Researcher: The target is an RNA-binding protein from Cytophagales: MNKFKPRYTERTRNQSTSSVKEVLEKYLEIYRLKESFDETYVTAHWEKIMGKPIASRTTSVFVKGNTLYVQLDSAPLREELVRAKGKILEMVNAEMGKTLVTDIVYF

The starting antibody Fv, numbered sequentially along each chain, is: VH: EVQLVESGGGLMRPGGSLKLSCAASGFTISDFSMSWVRQTPEKRLEWVAYIQAELGITYYADTEKGRFTISRDNAKNTLYLQLSSLKIEDTAMYYCVRISKKSSDMAYWGQGTSVTVSS VL: DIKMTQSPSSMYASLGERVTFTCKASQDISNYLSWFQQRPGKSPKTLIYRASTLMDGVPSRFSGSGSGQDYSLTISSLEYEDMGVYFCLQQATETFTFGGGTKLELK

Predicted complex (target, then binder):
């Protein structure tokens, strides 16, 4: 039953073999979770940066590569944001604490 | 210390115009979204207008649509509300509000300036 | 505009009593709801944002709950300083709407 104290060394070796597989699987999971977190982080910080009124008209916001993709359901607002592209990039990167984006695509 | 001081209220007749001011100190006004909220004599709260921080994009309540204009003078660190075509229903205490960056909520309120519209 | 209906419009309660105020939105506001307290002669003060998150410095006897269209503010044990009017505010869209308020008085 719990006779593994010497066999706990073998269980630790099996855990060490499972640990190599678990480390690889955990690495792949962490990479996938980090990528998902970055996408979620941009969405959450969009509202903080732009405020609730603008965020409420934003139907999609995400980052791919170095490009911020923004979908709005208000044509007048989209026109305003197009004119302010450079300022928006500056605001987003400042909030992210890094140069995450260098361009904005409205769709 | 954050401070918001409203001024410019008074007694007006229907159809008149008035410009309210909100002098901000302790922060740079263009770094924060700002809002005007009014409280009627019946003690109901009504949101009036909003200006987005750095971009200055504005939004207005449907009830005053086209009669009020929110603006600011960053050099004077002052927020404005231009009231036009005043109605008796515009009688209220007008509050200047700074929006929290953290919560996106109405975190700092001034003491208000009173507007009374009567014939 | 989204209409906000608060209930009751007024109530009397005793010290130590558990009290609950409700706020109903005319459509789903996805937890973009704040609760405010206005003590006599004072400007409103935010208690709760995002339906359930307490502002710093707000006593833990205050709590918020709900989702969709239906939201509640609860005071677990009423204290004398809790007298005043309580408002809800929706910020789910580009236009913001306050509820009509609930006046709380001590018996």
């Amino acid at each position: 039953m719990n006779k593994f104290k010497p066999r706990y060394t073998e269980r630790t070796r099996n855990q060490s073999t499972s640990s190599v597989k678990e480390v690889l699987e955990k690495y792949l999971e962490i990479y996938r979770l980090k990528e998902s977190f970055d996408e979620t982080y941009v969405t959450a910080h969009w509202e903080k940066i732009m405020g609730k009124p603008i965020a409420s008209r934003t139907t999609s916001v995400f980052v791919k590569g170095n490009t911020l993709y923004v979908q709005l359901d208000s044509a007048p607002l989209r026109e305003e944001l197009v004119r302010a592209k450079g300022k928006i990039l500056e605001m987003v990167n400042a909030e992210m604490g890094k140069t995450l984006v260098t361009d904005i695509v409205y769709f | 210390e954050v401070q918001l001081v409203e001024s410019g209220g008074g007694l007006m007749r229907p159809g008149g115009s008035l410009k309210l001011s909100c002098a901000a100190s302790g922060f740079t006004i263009s770094d924060f979204s700002m809002s005007w909220v009014r409280q009627t004599p019946e003690k109901r709260l009504e949101w009036v207008a909003y200006i987005q921080a750095e971009l200055g994009i504005t939004y207005y309540a449907d009830t005053e649509k086209g009669r009020f204009t929110i603006s600011r003078d960053n050099a004077k660190n002052t927020l404005y509300l231009q009231l036009s075509s005043l109605k008796i229903e515009d009688t209220a205490m007008y509050y200047c509000v700074r929006i929290s960056k953290k919560s996106s909520d109405m975190a700092y309120w001034g003491q208000g300036t009173s507007v009374t519209v009567s014939s | 505009d989204i209409k906000m209906t608060q209930s009751p419009s007024s109530m009397y309660a005793s010290l130590g009593e558990r009290v609950t105020f409700t706020c109903k939105a005319s459509q789903d506001i996805s937890n973009y709801l704040s609760w405010f307290q206005q003590r006599p002669g004072k400007s409103p003060k935010t208690l709760i944002y995002r339906a359930s998150t307490l502002m710093d410095g707000v006593p833990s006897r205050f709590s918020g709950s709900g989702s969709g269209q239906d939201y509640s503010l609860t005071i677990s044990s009423l204290e004398y300083e809790d007298m005043g009017v309580y408002f809800c505010l929706q910020q789910a869209t580009e236009t913001f709407t306050f509820g009509g308020g609930t006046k709380l008085e001590l018996k």

Modeller: All structures and outcomes here are computed rather than measured, and real binding may differ.

Researcher: Light-chain A92, in CDR-L3, only grazes target S56. Does the A92N mutant outperform the starting design at binding?

Modeller: Yes, it is predicted to outperform it, and it becomes the parent for further edits. Asparagine also just grazes target S56, so the contacts don't explain the gain.

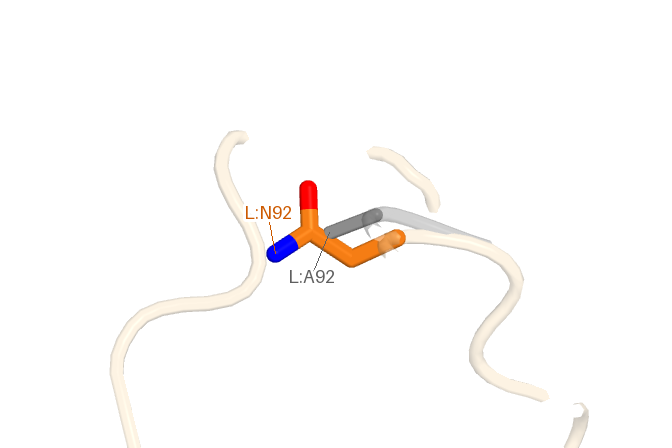
Light-chain A92N, with the old side chain gray and the new one orange; target residues, blue in other close-ups, are too distant to appear. Throughout, dashed lines are the polar contacts of just the one model drawn; a bond that most other predictions lack is treated as absent in the text.

Researcher: Heavy-chain Q52, in CDR-H2, lies against target M50 and I54 and hydrogen-bonds to the M50 backbone. Heavy-chain K101, in CDR-H3, brushes target K48. Is the binder improved by Q52M+K101R?

Modeller: It appears not; predicted binding worsens sharply. The mutant has no reliable placement on the target. Losing glutamine's hydrogen bond could be responsible, but this pair doesn't separate the two edits.

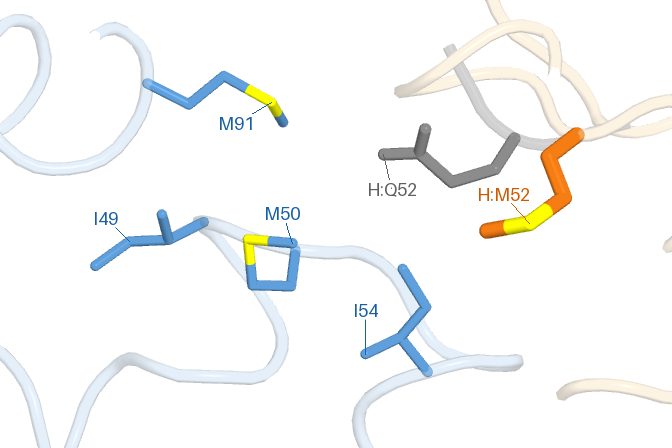
Heavy-chain Q52M with target I49, M50, I54 and M91.

Researcher: In CDR-H2, heavy-chain Y50 rests on target P53, and heavy-chain I57 on target I54, L77 and E80. Y50F+I57T: good idea or bad idea for binding?

Modeller: Bad idea; modelled binding drops steeply, and no dependable pose emerges. One edit removes a hydroxyl, while the other puts a smaller, more polar residue against a largely hydrophobic patch. Either or both could matter.

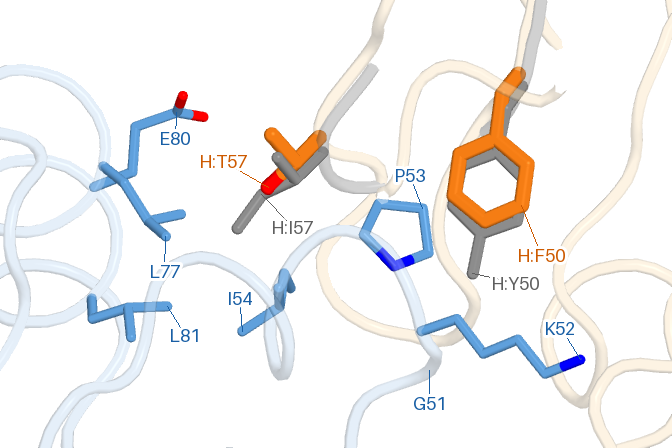
Heavy-chain Y50F+I57T laid onto the parent's pose, with target P53, I54, L77 and E80 among the residues shown.

Researcher: Heavy-chain Y59, also in CDR-H2, leans on target P53. Is Y59V enhancing, neutral or detrimental for affinity?

Modeller: Enhancing, by prediction, so this is the new parent. Valine touches target P53, I54 and R57. Heavy-chain W47 now meets target P53, and heavy-chain Y50 reaches target I54 and hydrogen-bonds to the target M50 backbone. Heavy-chain Q52 gives up its bond to that backbone, and packing is lost between heavy-chain I57 and target L77, and between light-chain Y32 and target E47. The smaller side chain may let its neighbours settle around the proline.

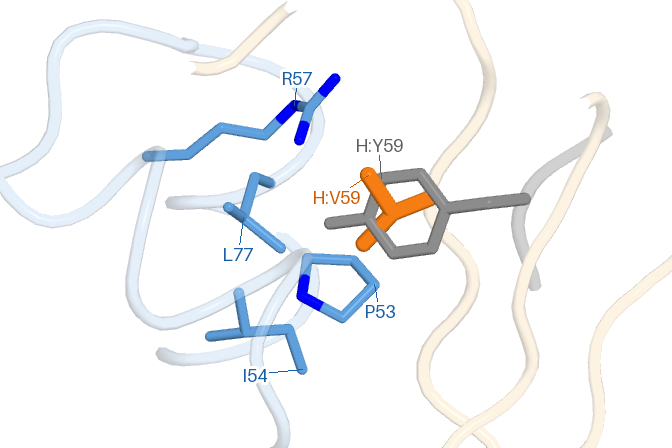
Heavy-chain Y59V with target P53, I54, R57 and L77.

Researcher: Heavy-chain Q52 now hydrogen-bonds to the backbone of target I49 and contacts target M50 and I54. Does Q52H hurt or help binding?

Modeller: Neither, in the prediction, so the parent stays. Histidine keeps that bond and the target M50 contact, trading target I54 for M91, while light-chain Y32 loses its hydrogen bond to target E47. A ring NH can plausibly stand in for glutamine's amide as the donor.

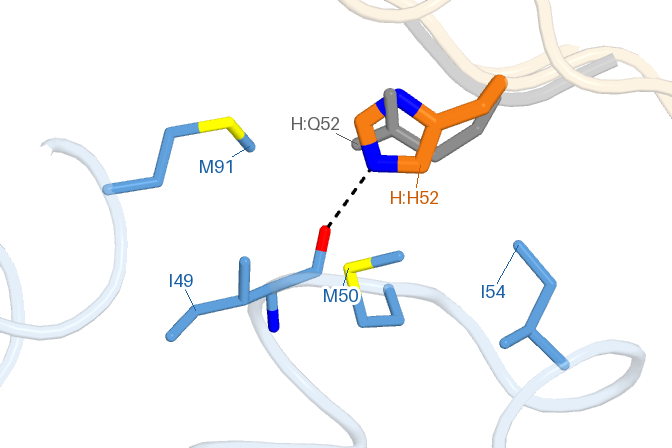
Heavy-chain Q52H with target I49, M50, I54 and M91.

Researcher: Light-chain Y32, in CDR-L1, hydrogen-bonds to target E47. Light-chain T53, in CDR-L2, makes no consistent contact. Does Y32Q+T53N outperform the parent?

Modeller: Yes, it is expected to bind better, and both edits carry forward. Light-chain Q32 hydrogen-bonds to target E47 and K52, while light-chain N53 still has no regular partner. Heavy-chain D105 gains contact with target K52 as heavy-chain S104 loses a backbone hydrogen bond to it, and light-chain T93 gains a backbone bond to target S56. An amide can donate to glutamate and accept from lysine, which may explain the gain, though neither edit is seen alone.

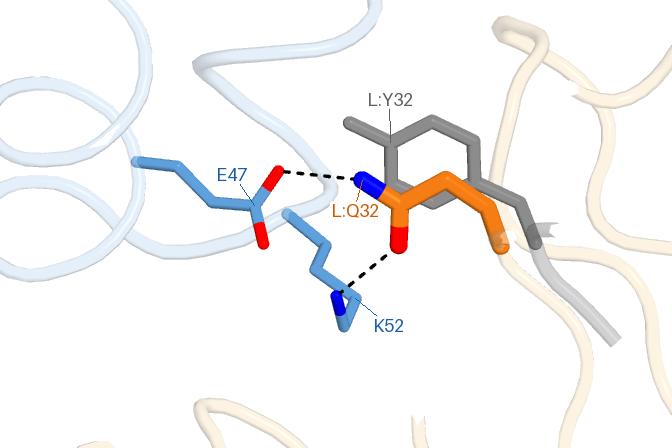
Light-chain Y32Q with target E47 and K52.

Researcher: Heavy-chain Y50 covers target P53 and I54 and hydrogen-bonds to the target M50 backbone. Is the binder improved by Y50L?

Modeller: It appears not; computed binding is far worse, with no trustworthy pose. Leucine offers neither a hydroxyl for the backbone nor a flat ring for the proline, so hydrophobicity alone seems insufficient here.

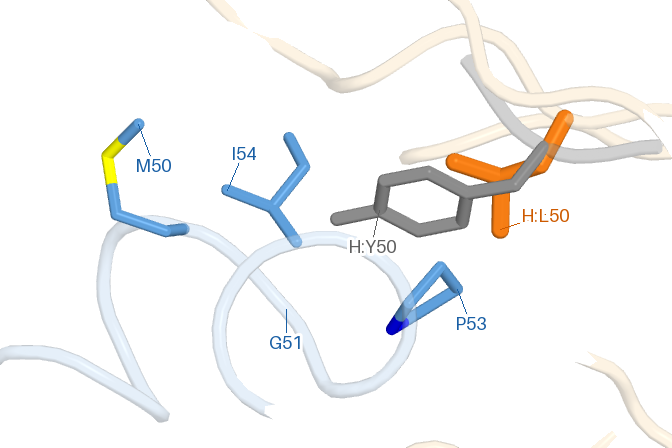
Heavy-chain Y50L with target M50, G51, P53 and I54.

Researcher: Take that same tyrosine together with heavy-chain L55, which sits in CDR-H2 among target M50, K87, I88 and M91. Y50R+L55I: good idea or bad idea?

Modeller: Bad idea; predicted binding falls a long way. The antibody adopts a different pose, with heavy-chain R50 lacking any stable contact and heavy-chain I55 against target Y69. Losing the tyrosine is a plausible cause, given Y50L, but isoleucine's different branching may contribute.

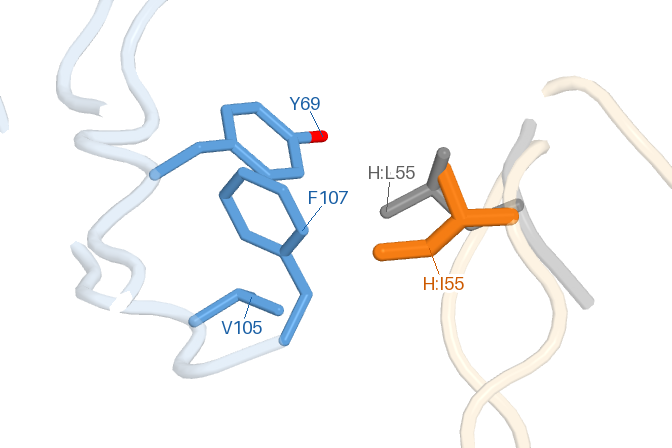
Heavy-chain L55I with the parent laid onto the mutant's pose, beside target Y69, V105 and F107.

Researcher: Light-chain E94, in CDR-L3, lies against target R57 and makes a backbone hydrogen bond to it, but is also near the like-charged target D73. How would you classify E94W: enhancing, neutral or detrimental?

Modeller: Detrimental to predicted affinity. Tryptophan contacts target S56 and R57, but the backbone bond goes, as do light-chain T93's bond to target S56 and heavy-chain D105's packing against target K52. The bulky ring probably disturbs the loop, outweighing any relief from charge repulsion.

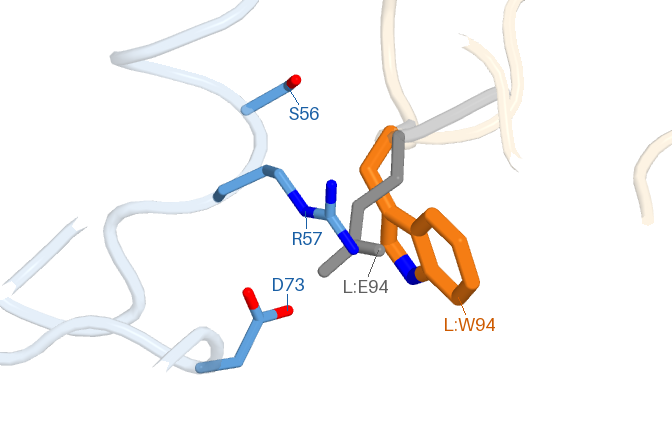
Light-chain E94W with target S56, R57 and D73.

Researcher: Heavy-chain Q52 still bonds to the target I49 backbone and touches target M50 and I54. Say whether Q52M alone hurts or helps.

Modeller: It hurts predicted binding badly, leaving no convincing pose even without heavy-chain K101R. Methionine is similar in size to glutamine but cannot donate a hydrogen bond from its side chain. Since histidine is tolerated in an earlier parent, a donor looks like the requirement.

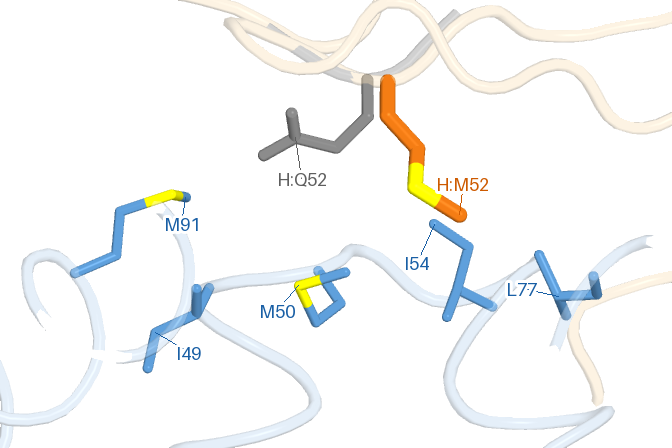
Heavy-chain Q52M laid onto the parent's pose, with target I49, M50, I54, L77 and M91.

Researcher: In CDR-L3, light-chain N92 skims target S56, and light-chain F96 presses on target K52 and P53. Does N92E+F96L outperform the parent?

Modeller: No, it is predicted to underperform by a wide margin. Glutamate still skims target S56, but leucine has no lasting contact. Also lost are the hydrogen bonds from light-chain Q32 and T93 to target E47 and S56, respectively, and heavy-chain D105's packing on target K52. The missing ring is the likelier cause, though this mutant cannot establish that.

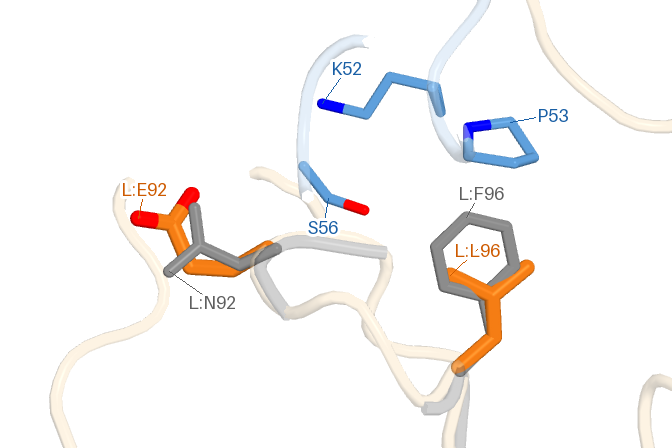
Light-chain N92E+F96L with target K52, P53 and S56.

Researcher: Light-chain Q91, in CDR-L3, sits against target K52. Is the binder improved by Q91R?

Modeller: It appears not; modelled binding is much worse. Arginine still touches target K52, but heavy-chain S104 and D105 lose contact with that lysine, and light-chain Q32 loses its bond to target E47. Heavy-chain I57 picks up target L81. A longer, positively charged side chain beside the lysine probably unsettles the residues gathered around it.

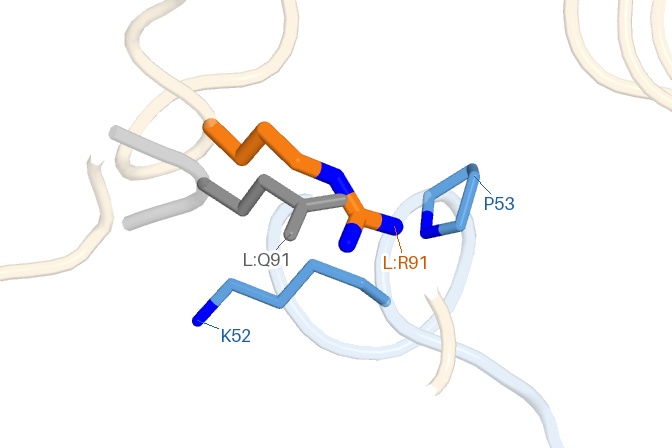
Light-chain Q91R with target K52 and P53.

Researcher: Heavy-chain L55 nestles among target M50, K87, I88 and M91, while heavy-chain S103, in CDR-H3, hardly reaches target K52. L55R+S103G: good idea or bad idea?

Modeller: Bad idea; expected binding drops sharply, and the pose is uncertain. Arginine would bring positive charge into a greasy patch beside target K87, and glycine could loosen CDR-H3. Their effects can't be separated here.

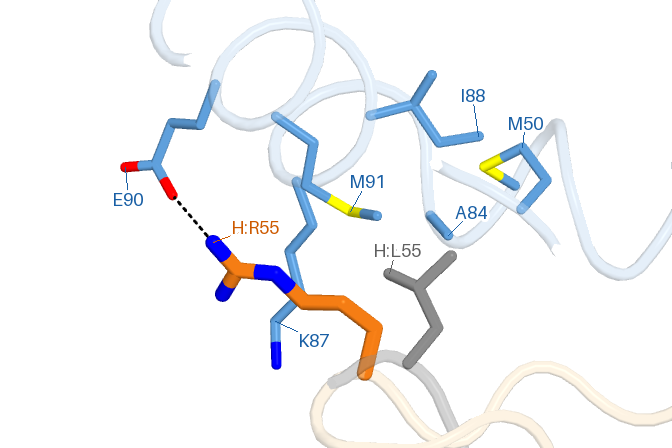
Heavy-chain L55R with target M50, A84, K87, I88, E90 and M91.

Researcher: Now take heavy-chain S103 by itself, with its faint contact to target K52. Is S103Q enhancing, neutral or detrimental?

Modeller: Strongly detrimental to computed affinity. Glutamine touches target K52 just as faintly, so its own contacts don't explain the drop. Elsewhere, heavy-chain D105 leaves target K52 and light-chain Q32 loses target E47, while heavy-chain T58 gains a backbone bond to target E80 and light-chain F96 reaches target S56. The added bulk may shift how the antibody sits.

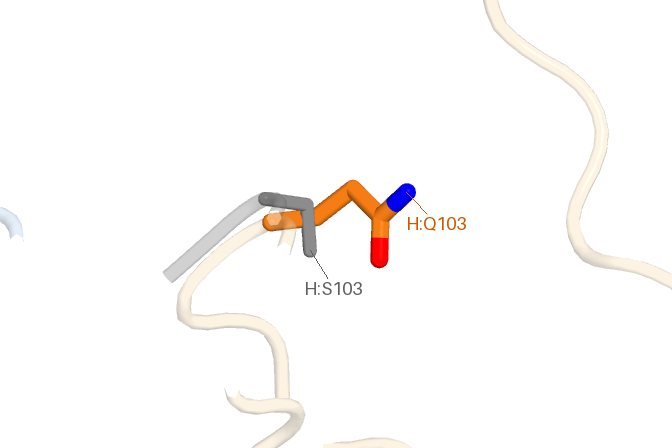
Heavy-chain S103Q, with no target residue near enough to be shown.

Researcher: Light-chain F96 lays its ring against target K52 and P53. Does F96S hurt or help binding?

Modeller: It hurts, and the predicted loss is large. Serine makes no persistent contact, and light-chain Q32's bond to target E47 disappears. Heavy-chain D105 swaps its packing on target K52 for a salt bridge, and heavy-chain D62 forms another with target R57, but these don't compensate. With leucine also losing contact here, the ring's size and shape appear to matter.

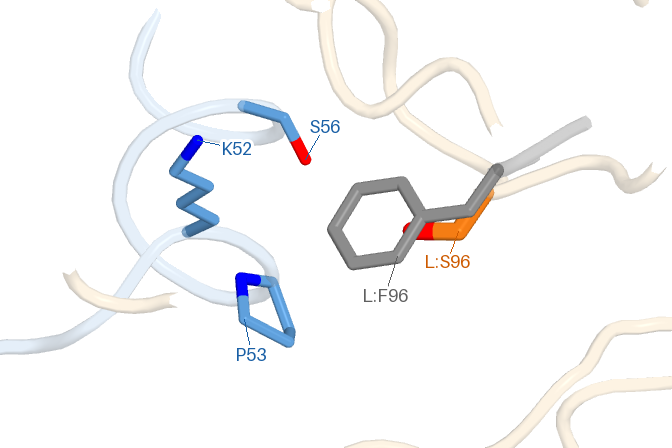
Light-chain F96S with target K52, P53 and S56.

Researcher: Back to light-chain Q91, alongside target K52. Does the Q91V mutant outperform the parent?

Modeller: No, it is expected to underperform badly. Valine keeps the target K52 contact, but heavy-chain D105 loses its own, and light-chain Q32 and T93 lose their bonds to target E47 and S56. New contacts from heavy-chain I57 to target L81 and heavy-chain T58 to target E80 don't make up for that. Both a longer charged residue and a shorter nonpolar one fare poorly, suggesting that glutamine's length and neutral polarity suit this spot.

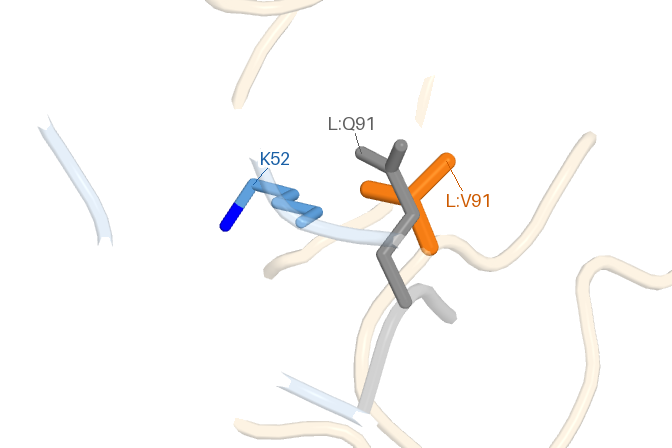
Light-chain Q91V with target K52.

Researcher: Light-chain N92 only brushes target S56. Is the binder improved by N92E alone?

Modeller: It appears not; predicted binding is about the same, and the parent stays. Glutamate brushes target S56 just as lightly. That points to light-chain F96L as the main cause of the loss in N92E+F96L.

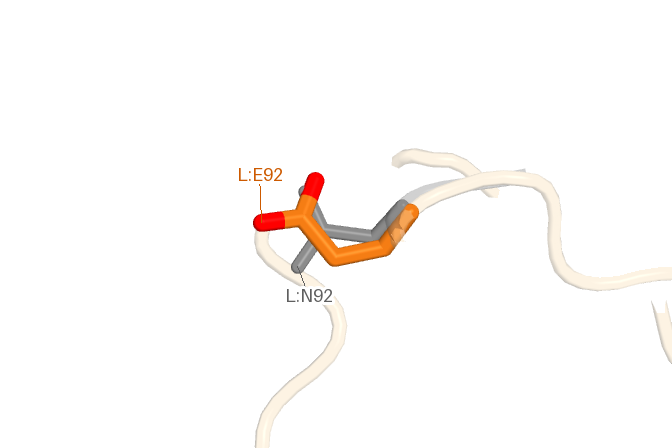
Light-chain N92E, with no target residue near enough to be shown.

Researcher: Which design is best overall?

Modeller: The one carrying heavy-chain Y59V and light-chain Y32Q+T53N+A92N. It is predicted to bind far better than the starting design, with a confidently modelled interface. Its sequence is: VH: EVQLVESGGGLMRPGGSLKLSCAASGFTISDFSMSWVRQTPEKRLEWVAYIQAELGITVYADTEKGRFTISRDNAKNTLYLQLSSLKIEDTAMYYCVRISKKSSDMAYWGQGTSVTVSS VL: DIKMTQSPSSMYASLGERVTFTCKASQDISNQLSWFQQRPGKSPKTLIYRASNLMDGVPSRFSGSGSGQDYSLTISSLEYEDMGVYFCLQQNTETFTFGGGTKLELK

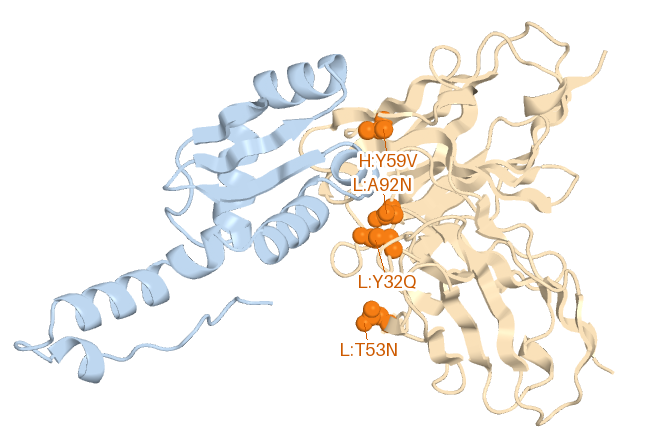
The whole final complex, with the target pale blue, the binder pale orange and the side chains that differ from the start as orange spheres.

Researcher: What does this target want from a binder?

Modeller: The predictions favor a close fit around target P53, made from the aromatic rings of heavy-chain W47 and Y50 and light-chain F96, with a compact valine at heavy-chain 59. They also favor side-chain donors for the target backbone: heavy-chain Y50 for target M50, and glutamine or histidine at heavy-chain 52 for target I49. Hydrophobic heavy-chain L55 and I57 cover the patch around target M50, I54, I88 and M91, although neither is edited alone.

Around target E47 and K52, the predictions favor neutral amides, with glutamine at light-chain 32 and 91, and a small serine at heavy-chain 103. Light-chain T93 and E94 add backbone hydrogen bonds to target S56 and R57, while light-chain 92 accepts asparagine or glutamate.

The edits to avoid are those that remove the ring at heavy-chain 50 or light-chain 96, take the donor from heavy-chain 52, put arginine or valine at light-chain 91, or add bulk at heavy-chain 103 or light-chain 94.